Target, bacterial phosphate propanoyltransferase: MIPIGISARHAHVTQEHLAALFGTGHHLGVHAHLYQPGEFAARETVAVVGPRMRAIESVRILGPVRPYTQVEFSRTDCVTLGLDAPIRTSGDLDDAEAVTLVGPHGSIRVRAAICPTRHVHLNPAEASYYGVEDRQDVSVHVGGDRALTLELVRVRVHPKVVAQMHLDTDDANAAGLRGGEGVEITVC

Starting binder: RRYEARIIIFPWYDEDKNQYKYNVVVILRDIDDDDDDLKYIYKSITRTITSSGIYYTYRIKIQIQR

The predicted pose of the binder on its target:
């Protein structure tokens, strides 16, 4: 059984952009550690501003800082902001939508908005156990009153992760998932 | 010129001074700009608000970014 994690809208920032948003020399504070080792929800948030002053405030920054700045939105968030962000794997910013991030010290305009793919984190031992490989697409059946099958769930293998499937809030709501439920992957 | 404004408030606790503080950011959009692309004129206001009694004193610094 692989636990479900629901990934609400959030941002990753470079150290350079963190300084622009929060001040030179700023370091992220830890609000809460995440299920994946070494990752945390930061105390810091930003506003994300789209066309015609549409904005989503209090968008959580996840740490540690990354070599790229990225905002992950659900399709519903994109509608709110008036964006047409592409579906991408985290770190793939090809055709990412331009947004403005606003912090207390300043703002940046960046081509950074994507809708994340559905994915499952596995370490190498877990990937071997399930008979899957990095970058493989699998399916997940969710039972219950809103039963459905989520296809194109990308396997992401890394030695420092633990098994967890990530869904955005749109997928979770469609499937009737609240987070922490166990699921099984299906190799096609 | 006419502007539409959005105000974003970032509250934080200054542990060194044992105070709640607020950064107030004002974002402006130039309504009279005819460009179909939405242009943002951003003003960042940093202020420290110390609550003392029933009223506040604050200073607003506006920075425009395009």
């Amino acid at each position: 059984m692989i636990p479900i994690g629901i990934s609400a809208r959030h941002a990753h920032v470079t150290q350079e952009h963190l300084a622009a948003l929060f001040g030179t020399g700023h370091h992220l504070g830890v609000h809460a550690h995440l299920y994946q080792p070494g990752e945390f929800a930061a105390r810091e948030t930003v506003a994300v501003v789209g066309p015609r002053m549409r904005a989503i405030e209090s968008v959580r920054i996840l740490g540690p800082v990354r070599p790229y700045t990225q905002v992950e939105f659900s399709r519903t968030d994109c509608v709110t902001l008036g964006l047409d962000a592409p579906i991408r794997t985290s770190g793939d910013l090809d055709d990412a939508e331009a947004v403005t991030l606003v912090g207390p010290h300043g703002s940046i305009r960046v081509r950074a908005a994507i809708c994340p793919t559905r994915h499952v984190h596995l370490n190498p031992a877990e990937a071997s156990y399930y008979g899957v490989e990095d970058r493989q697409d699998v399916s997940v059946h969710v039972g219950g009153d809103r039963a459905l099958t989520l296809e194109l769930v990308r396997v992401r293998v890394h030695p420092k992760v633990v098994a967890q499937m990530h869904l955005d809030t749109d997928d979770a709501n469609a499937a009737g998932l609240r987070g922490g439920e166990g699921v099984e992957i299906t190799v096609c | 010129r006419r502007y539409e404004a959005r105000i974003i408030i970032f509250p934080w606790y200054d542990e060194d001074k044992n105070q709640y503080k607020y950064n107030v950011v004002v974002i402006l959009r130039d309504i009279d700009d005819d460009d179909d692309d939405l242009k943002y004129i951003y003003k960042s206001i940093t202020r420290t608000i110390t609550s003392s009694g029933i009223y506040y004193t604050y200073r607003i610094k506006i920075q425009i970014q395009r």

All structures and outcomes here are computed predictions, so experiments might show something different.

## Trial 1: Phe10

Is mutating the binder's phenylalanine 10 to tyrosine tolerated without loss of affinity? No, predicted affinity falls. The mutation adds a hydroxyl in strand 1, but neither version is placed reliably on the target, so contacts cannot explain the loss. The starting design remains the reference, the best so far.

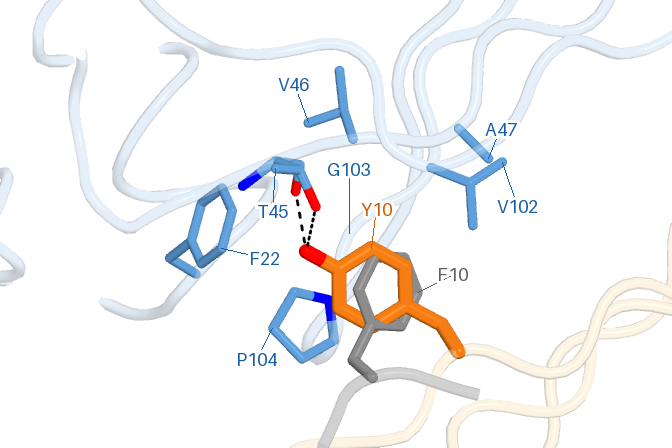
Phenylalanine 10 to tyrosine, with the old side chain gray, the new one orange and target residues, including Val102 and Pro104, blue. In every panel, a dashed line is a polar contact in that particular model; some don't hold up in repeat predictions, and the text doesn't count them.

## Trial 2: Arg6 and Asn23

Can I order arginine 6 to glutamine with asparagine 23 to histidine without worrying about losing binding? No, binding is predicted to drop. Strand 1 loses a positive charge and strand 2 gains a ring, but placement remains too uncertain to interpret. Neither mutation is kept.

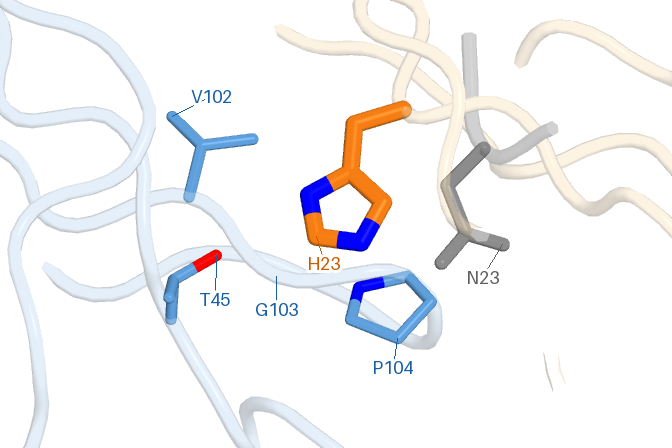
Asparagine 23 to histidine, superimposed near target Val102 and Pro104.

## Trial 3: Ala5 and Phe10

Is alanine 5 to leucine with phenylalanine 10 to leucine worth pursuing? No, modelled binding is worse, and the reference stays. Both mutations lie in strand 1, with no dependable contacts to explain their effect.

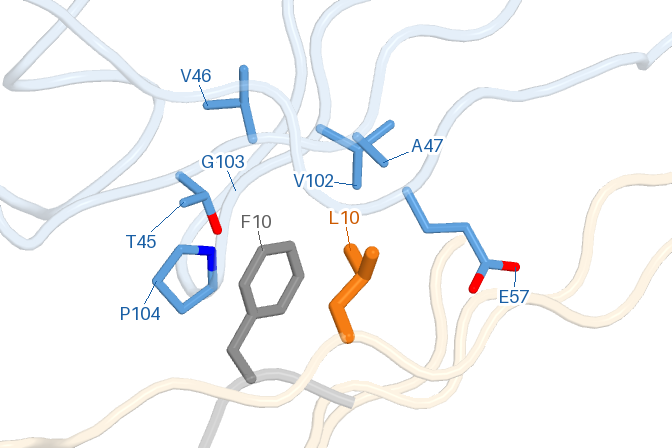
Phenylalanine 10 to leucine, near target Ala47, Val102 and Pro104.

## Trial 4: Ile8 and Glu15

Are isoleucine 8 to proline and glutamate 15 to aspartate tolerated? No, predicted affinity declines, and both are dropped. Proline may disrupt backbone hydrogen bonding in strand 1, but the complex is uncertain and the shorter loop side chain at 15 could also matter.

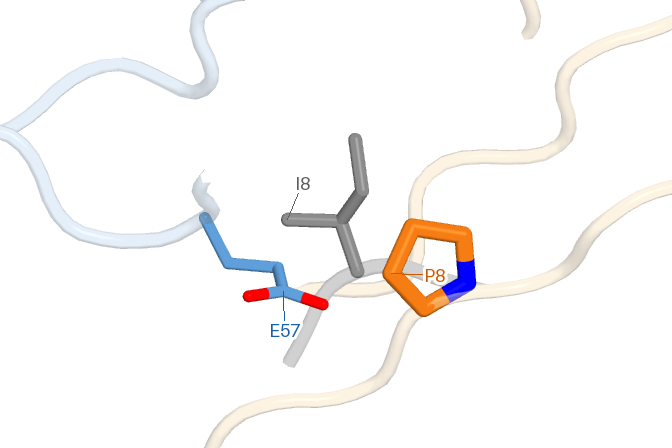
Isoleucine 8 to proline, superimposed near target Glu57.

## Trial 5: Ala5 and Asn23

Can I safely order alanine 5 to lysine with asparagine 23 to glutamine? Yes, binding is expected to hold roughly steady. The longer side chains in strands 1 and 2 still yield no well-defined complex, and the reference is unchanged.

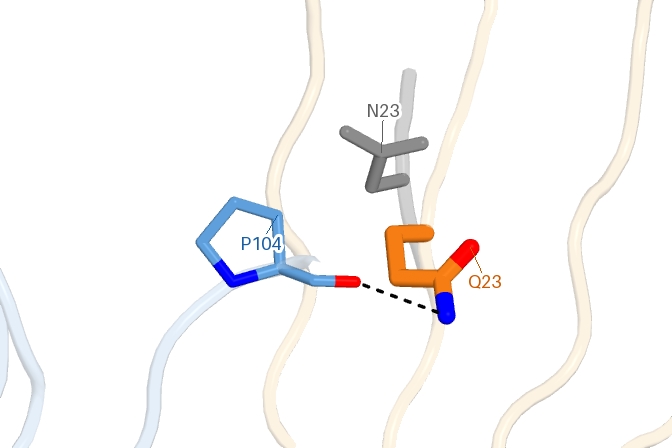
Asparagine 23 to glutamine, near target Pro104.

## Trial 6: Tyr42

Is tyrosine 42 to phenylalanine worth pursuing? Yes, it is predicted to bind better and becomes the reference. The binder now has a credible placement, with its strand 3 Phe42 against target Pro104, His105 and Gly106. Removing the hydroxyl may let the ring settle there without burying a polar group.

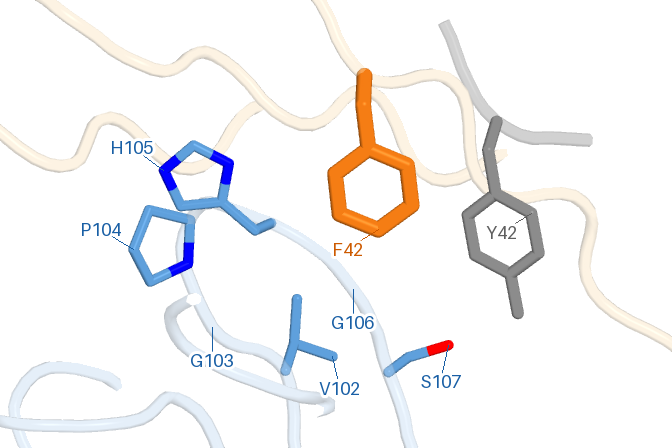
Tyrosine 42 to phenylalanine, superimposed near target Pro104, His105 and Gly106.

## Trial 7: Ile8 and Phe10

Are isoleucine 8 to threonine and phenylalanine 10 to tyrosine tolerated? No, predicted affinity falls sharply, so neither is kept. In the reference, Ile8 touches target Ala47 and Glu57, while Phe10 covers target Val102, Gly103 and Pro104. The variant loses its defined placement, perhaps because both mutations put hydroxyls on a nonpolar contact surface.

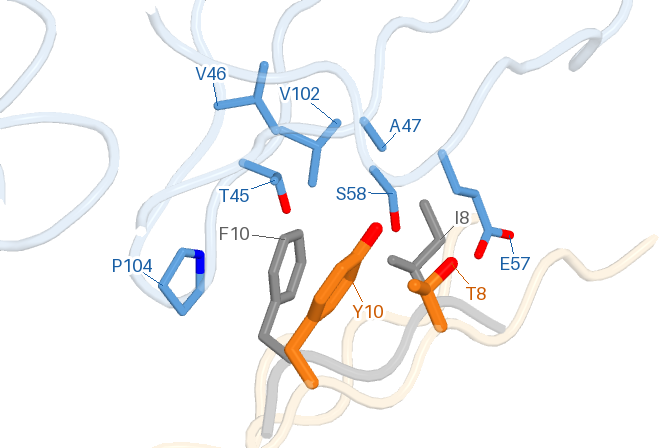
Isoleucine 8 to threonine and phenylalanine 10 to tyrosine, superimposed near target Ala47, Glu57 and Val102.

## Trial 8: Ile27 and Asp36

Can I order isoleucine 27 to phenylalanine with aspartate 36 to tyrosine without risking binding? No, modelled binding is far worse, and the reference stays. Its Ile27, in strand 2, rests against target Met53, while its loop residue Asp36 touches target Pro51 and hydrogen-bonds to the target's Arg52 backbone. The variant cannot be placed reliably, possibly because one or both rings fit poorly.

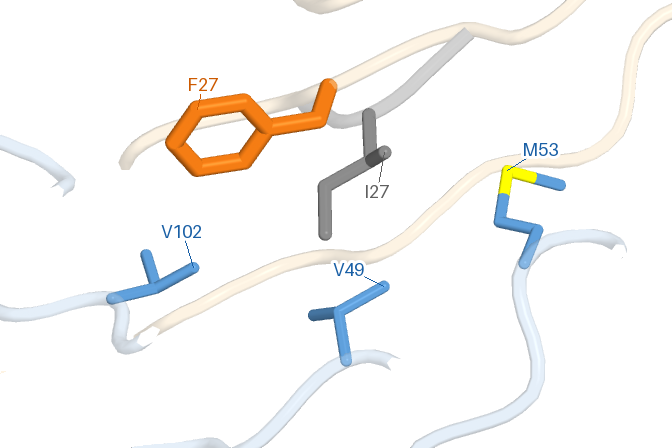
Isoleucine 27 to phenylalanine, superimposed near target Val49, Met53 and Val102.

## Trial 9: Tyr40 and Gln65

Is tyrosine 40 to isoleucine with glutamine 65 to histidine worth pursuing? Yes, predicted binding improves, and both enter the reference. In binder strand 3, Tyr40 lies against target Thr100 and Val102, which Ile40 only grazes. In strand 4, Gln65 has no lasting contact, whereas His65 meets target Thr100, Ser107, Ile108 and Arg109 and hydrogen-bonds to that serine. A ring that both packs and hydrogen-bonds plausibly suits this mixed surface, though neither mutation is tested alone.

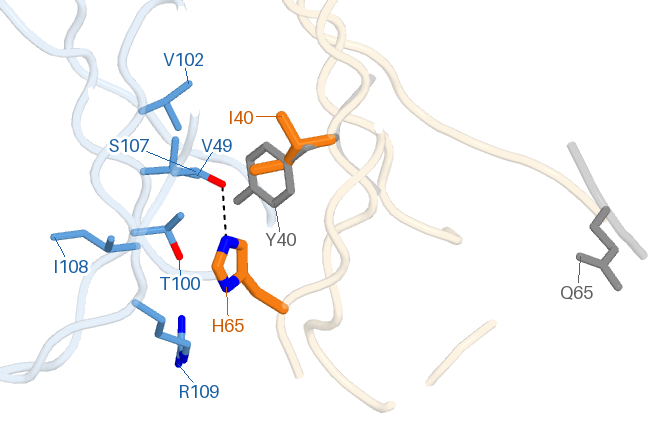
Tyrosine 40 to isoleucine and glutamine 65 to histidine, near target Thr100, Ser107 and Arg109.

## Trial 10: Ala5 and Ile27

Are alanine 5 to serine and isoleucine 27 to proline tolerated? No, the predicted loss is large, and both are discarded. The reference meets target Met53 with Ile27 and, faintly, Ala5, while the variant has no reliable placement. Proline may distort strand 2, although serine could contribute.

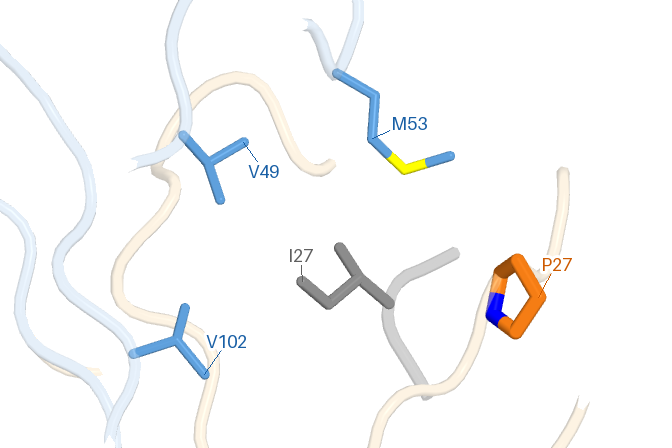
Isoleucine 27 to proline, superimposed near target Val49 and Met53.

## Trial 11: Ile8

Can I order isoleucine 8 to phenylalanine without losing binding? No, binding is expected to weaken, so Ile8 stays. Isoleucine touches target Glu57, and phenylalanine also reaches target Ala47, Val49, Ala55 and Val102. These contacts do not explain the loss: a broader footprint need not be a better one.

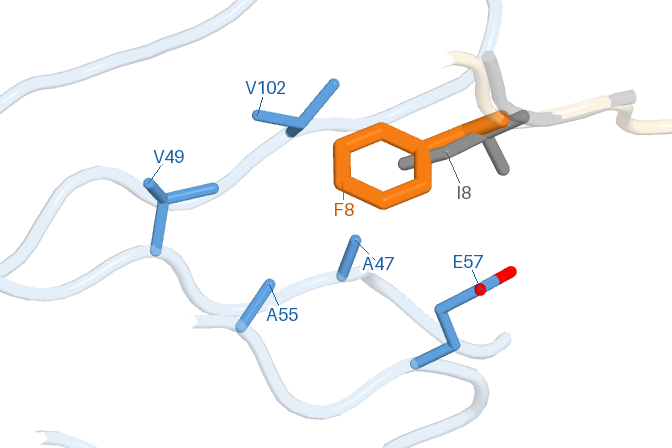
Isoleucine 8 to phenylalanine, near target Ala47, Val49 and Glu57.

## Trial 12: Trp12 and Asp36

Is tryptophan 12 to glutamate with aspartate 36 to tryptophan worth pursuing? Yes, modelled binding improves, making this the reference. The two loop positions explain little directly: binder Glu12 only brushes target His105, where Trp12 has no stable contact, and Trp36 gives up aspartate's hold on target Pro51 and Arg52 without a steady replacement. The benefit may be indirect, since binder Val25 and Ile27 gain contact with target Pro104 and Val102, respectively, and binder Arg29 no longer sits near the similarly charged target Arg52.

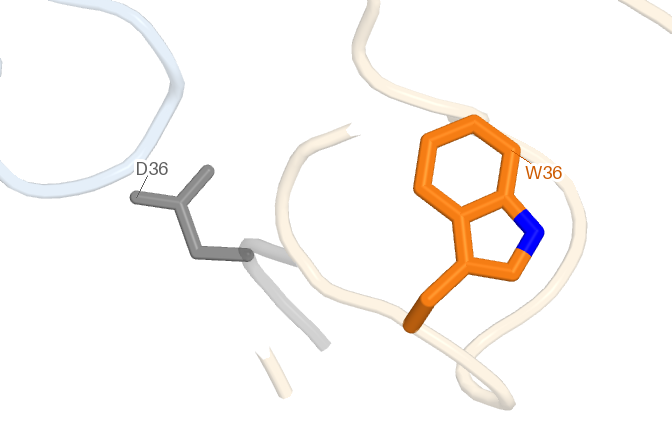
Aspartate 36 to tryptophan, superimposed, with no target residue near enough to draw.

## Trial 13: Asn23 and Lys43

Are asparagine 23 to histidine and lysine 43 to isoleucine tolerated? Yes, predicted affinity even improves, and both carry forward. Binder position 23 touches target Pro104 before and after, while position 43, in strand 3, has no steady contact either way. Elsewhere, binder Tyr13 gains contacts with target Phe22, Arg43 and Glu44, which may explain the gain. His23 also appears in the unfavorable pair of trial 2, so it cannot be credited alone.

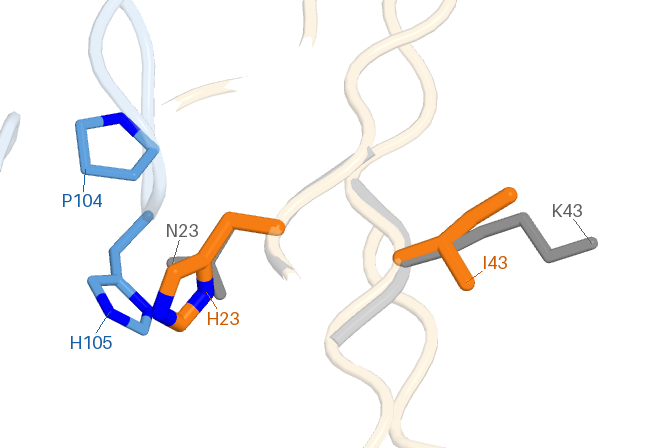
Asparagine 23 to histidine and lysine 43 to isoleucine, with target Pro104 and His105.

## Trial 14: Ala5 and Phe42

Can I safely order alanine 5 to leucine with phenylalanine 42 to methionine? No, predicted binding drops steeply, and the reference stands. Binder position 5 only grazes target Met53 either way. Met42 keeps target His105 and Gly106 but trades Ser107 for Pro104, and binder Tyr13 loses its packing. A flexible chain may substitute poorly for the ring, although Leu5 could share responsibility.

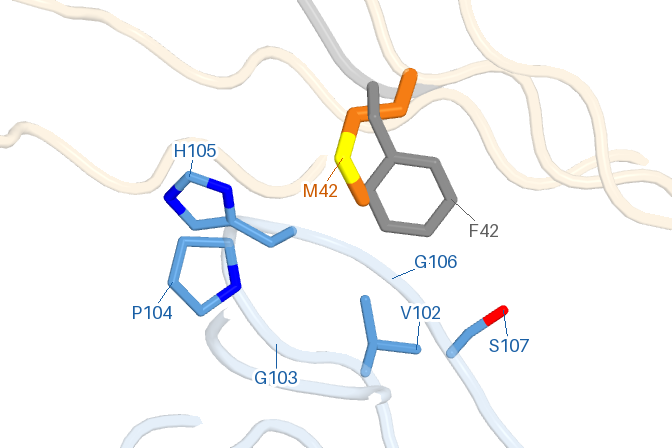
Phenylalanine 42 to methionine, near target Pro104 through Ser107.

## Trial 15: Trp36 and Thr57

Is tryptophan 36 to aspartate with threonine 57 to isoleucine worth pursuing? No, it is predicted to bind far worse and is dropped. In the current reference, Trp36 nestles among target Gly50, Pro51, Leu83, Ala98 and Arg109, with a backbone hydrogen bond to that arginine. Aspartate recovers its earlier contacts but probably cannot fill this largely nonpolar site, and binder Tyr13 again loses its packing. Position 57, in binder strand 4, makes no steady contact, though an indirect effect remains possible.

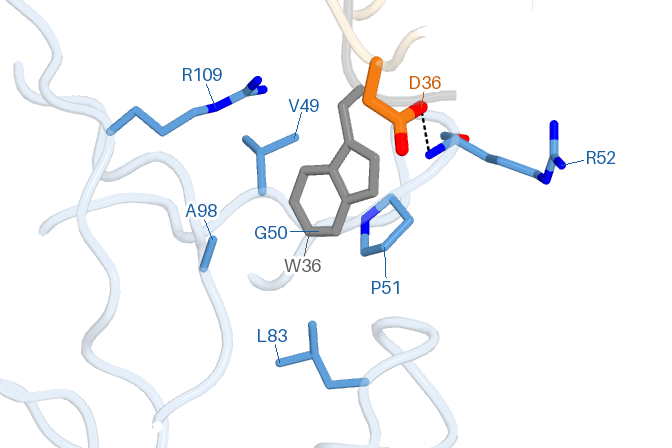
Tryptophan 36 to aspartate, near target Pro51, Leu83, Ala98 and Arg109.

## Trial 16: Phe42

Is phenylalanine 42 to histidine tolerated? No, predicted affinity decreases, so Phe42 stays. Phenylalanine spans target His105, Gly106 and Ser107, whereas histidine retains only Gly106, and binder Tyr13 also loses its packing. Alongside the tyrosine and methionine variants, this suggests a preference for a ring without polar groups.

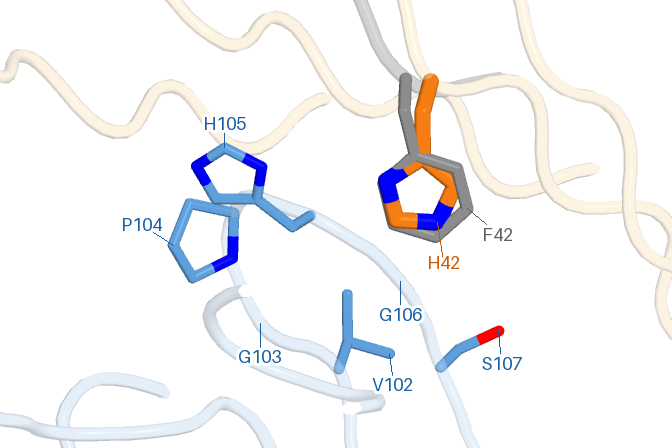
Phenylalanine 42 to histidine, near target His105, Gly106 and Ser107.

## What the predictions favor

The best design comes from trial 13 and is predicted to bind far better than the start: RRYEARIIIFPEYDEDKNQYKYHVVVILRDIDDDDWDLKIIFISITRTITSSGIYYTYRIKIQIHR

Its mutations introduce Glu12, His23, Trp36, Ile40, Phe42, Ile43 and His65, and its interface is modelled with confidence.

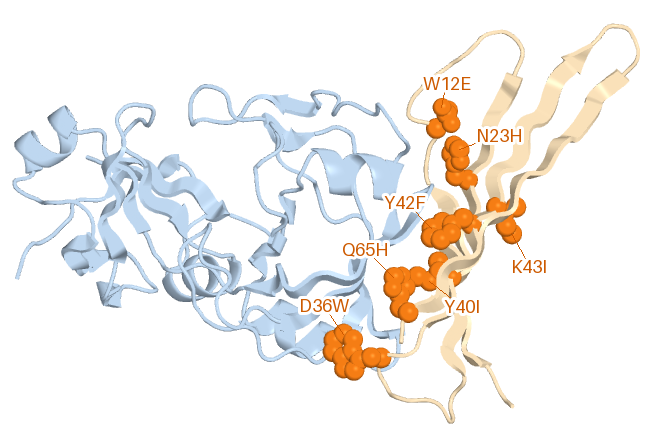
The final complex, with the target pale blue, the binder pale orange and mutated side chains as orange spheres.

The predictions favor a nonpolar aromatic ring at binder position 42, against target His105 through Ser107, the only improvement isolated by a single mutation. Paired mutations suggest a large aromatic at 36 for the site around target Pro51 and Leu83, and a hydrogen-bonding ring at 65 beside target Ser107.

They also favor keeping the binder's hydrophobic Ile8, Phe10 and Ile27 against target Glu57, Pro104 and Met53, respectively, and preserving the packing of binder Tyr13 around target Phe22. They disfavor a polar ring at 42, tyrosine at 10 and phenylalanine at 8. On the less certain evidence of paired mutations, they also argue against proline within the strands, a bulky ring at 27 and a return to aspartate at 36.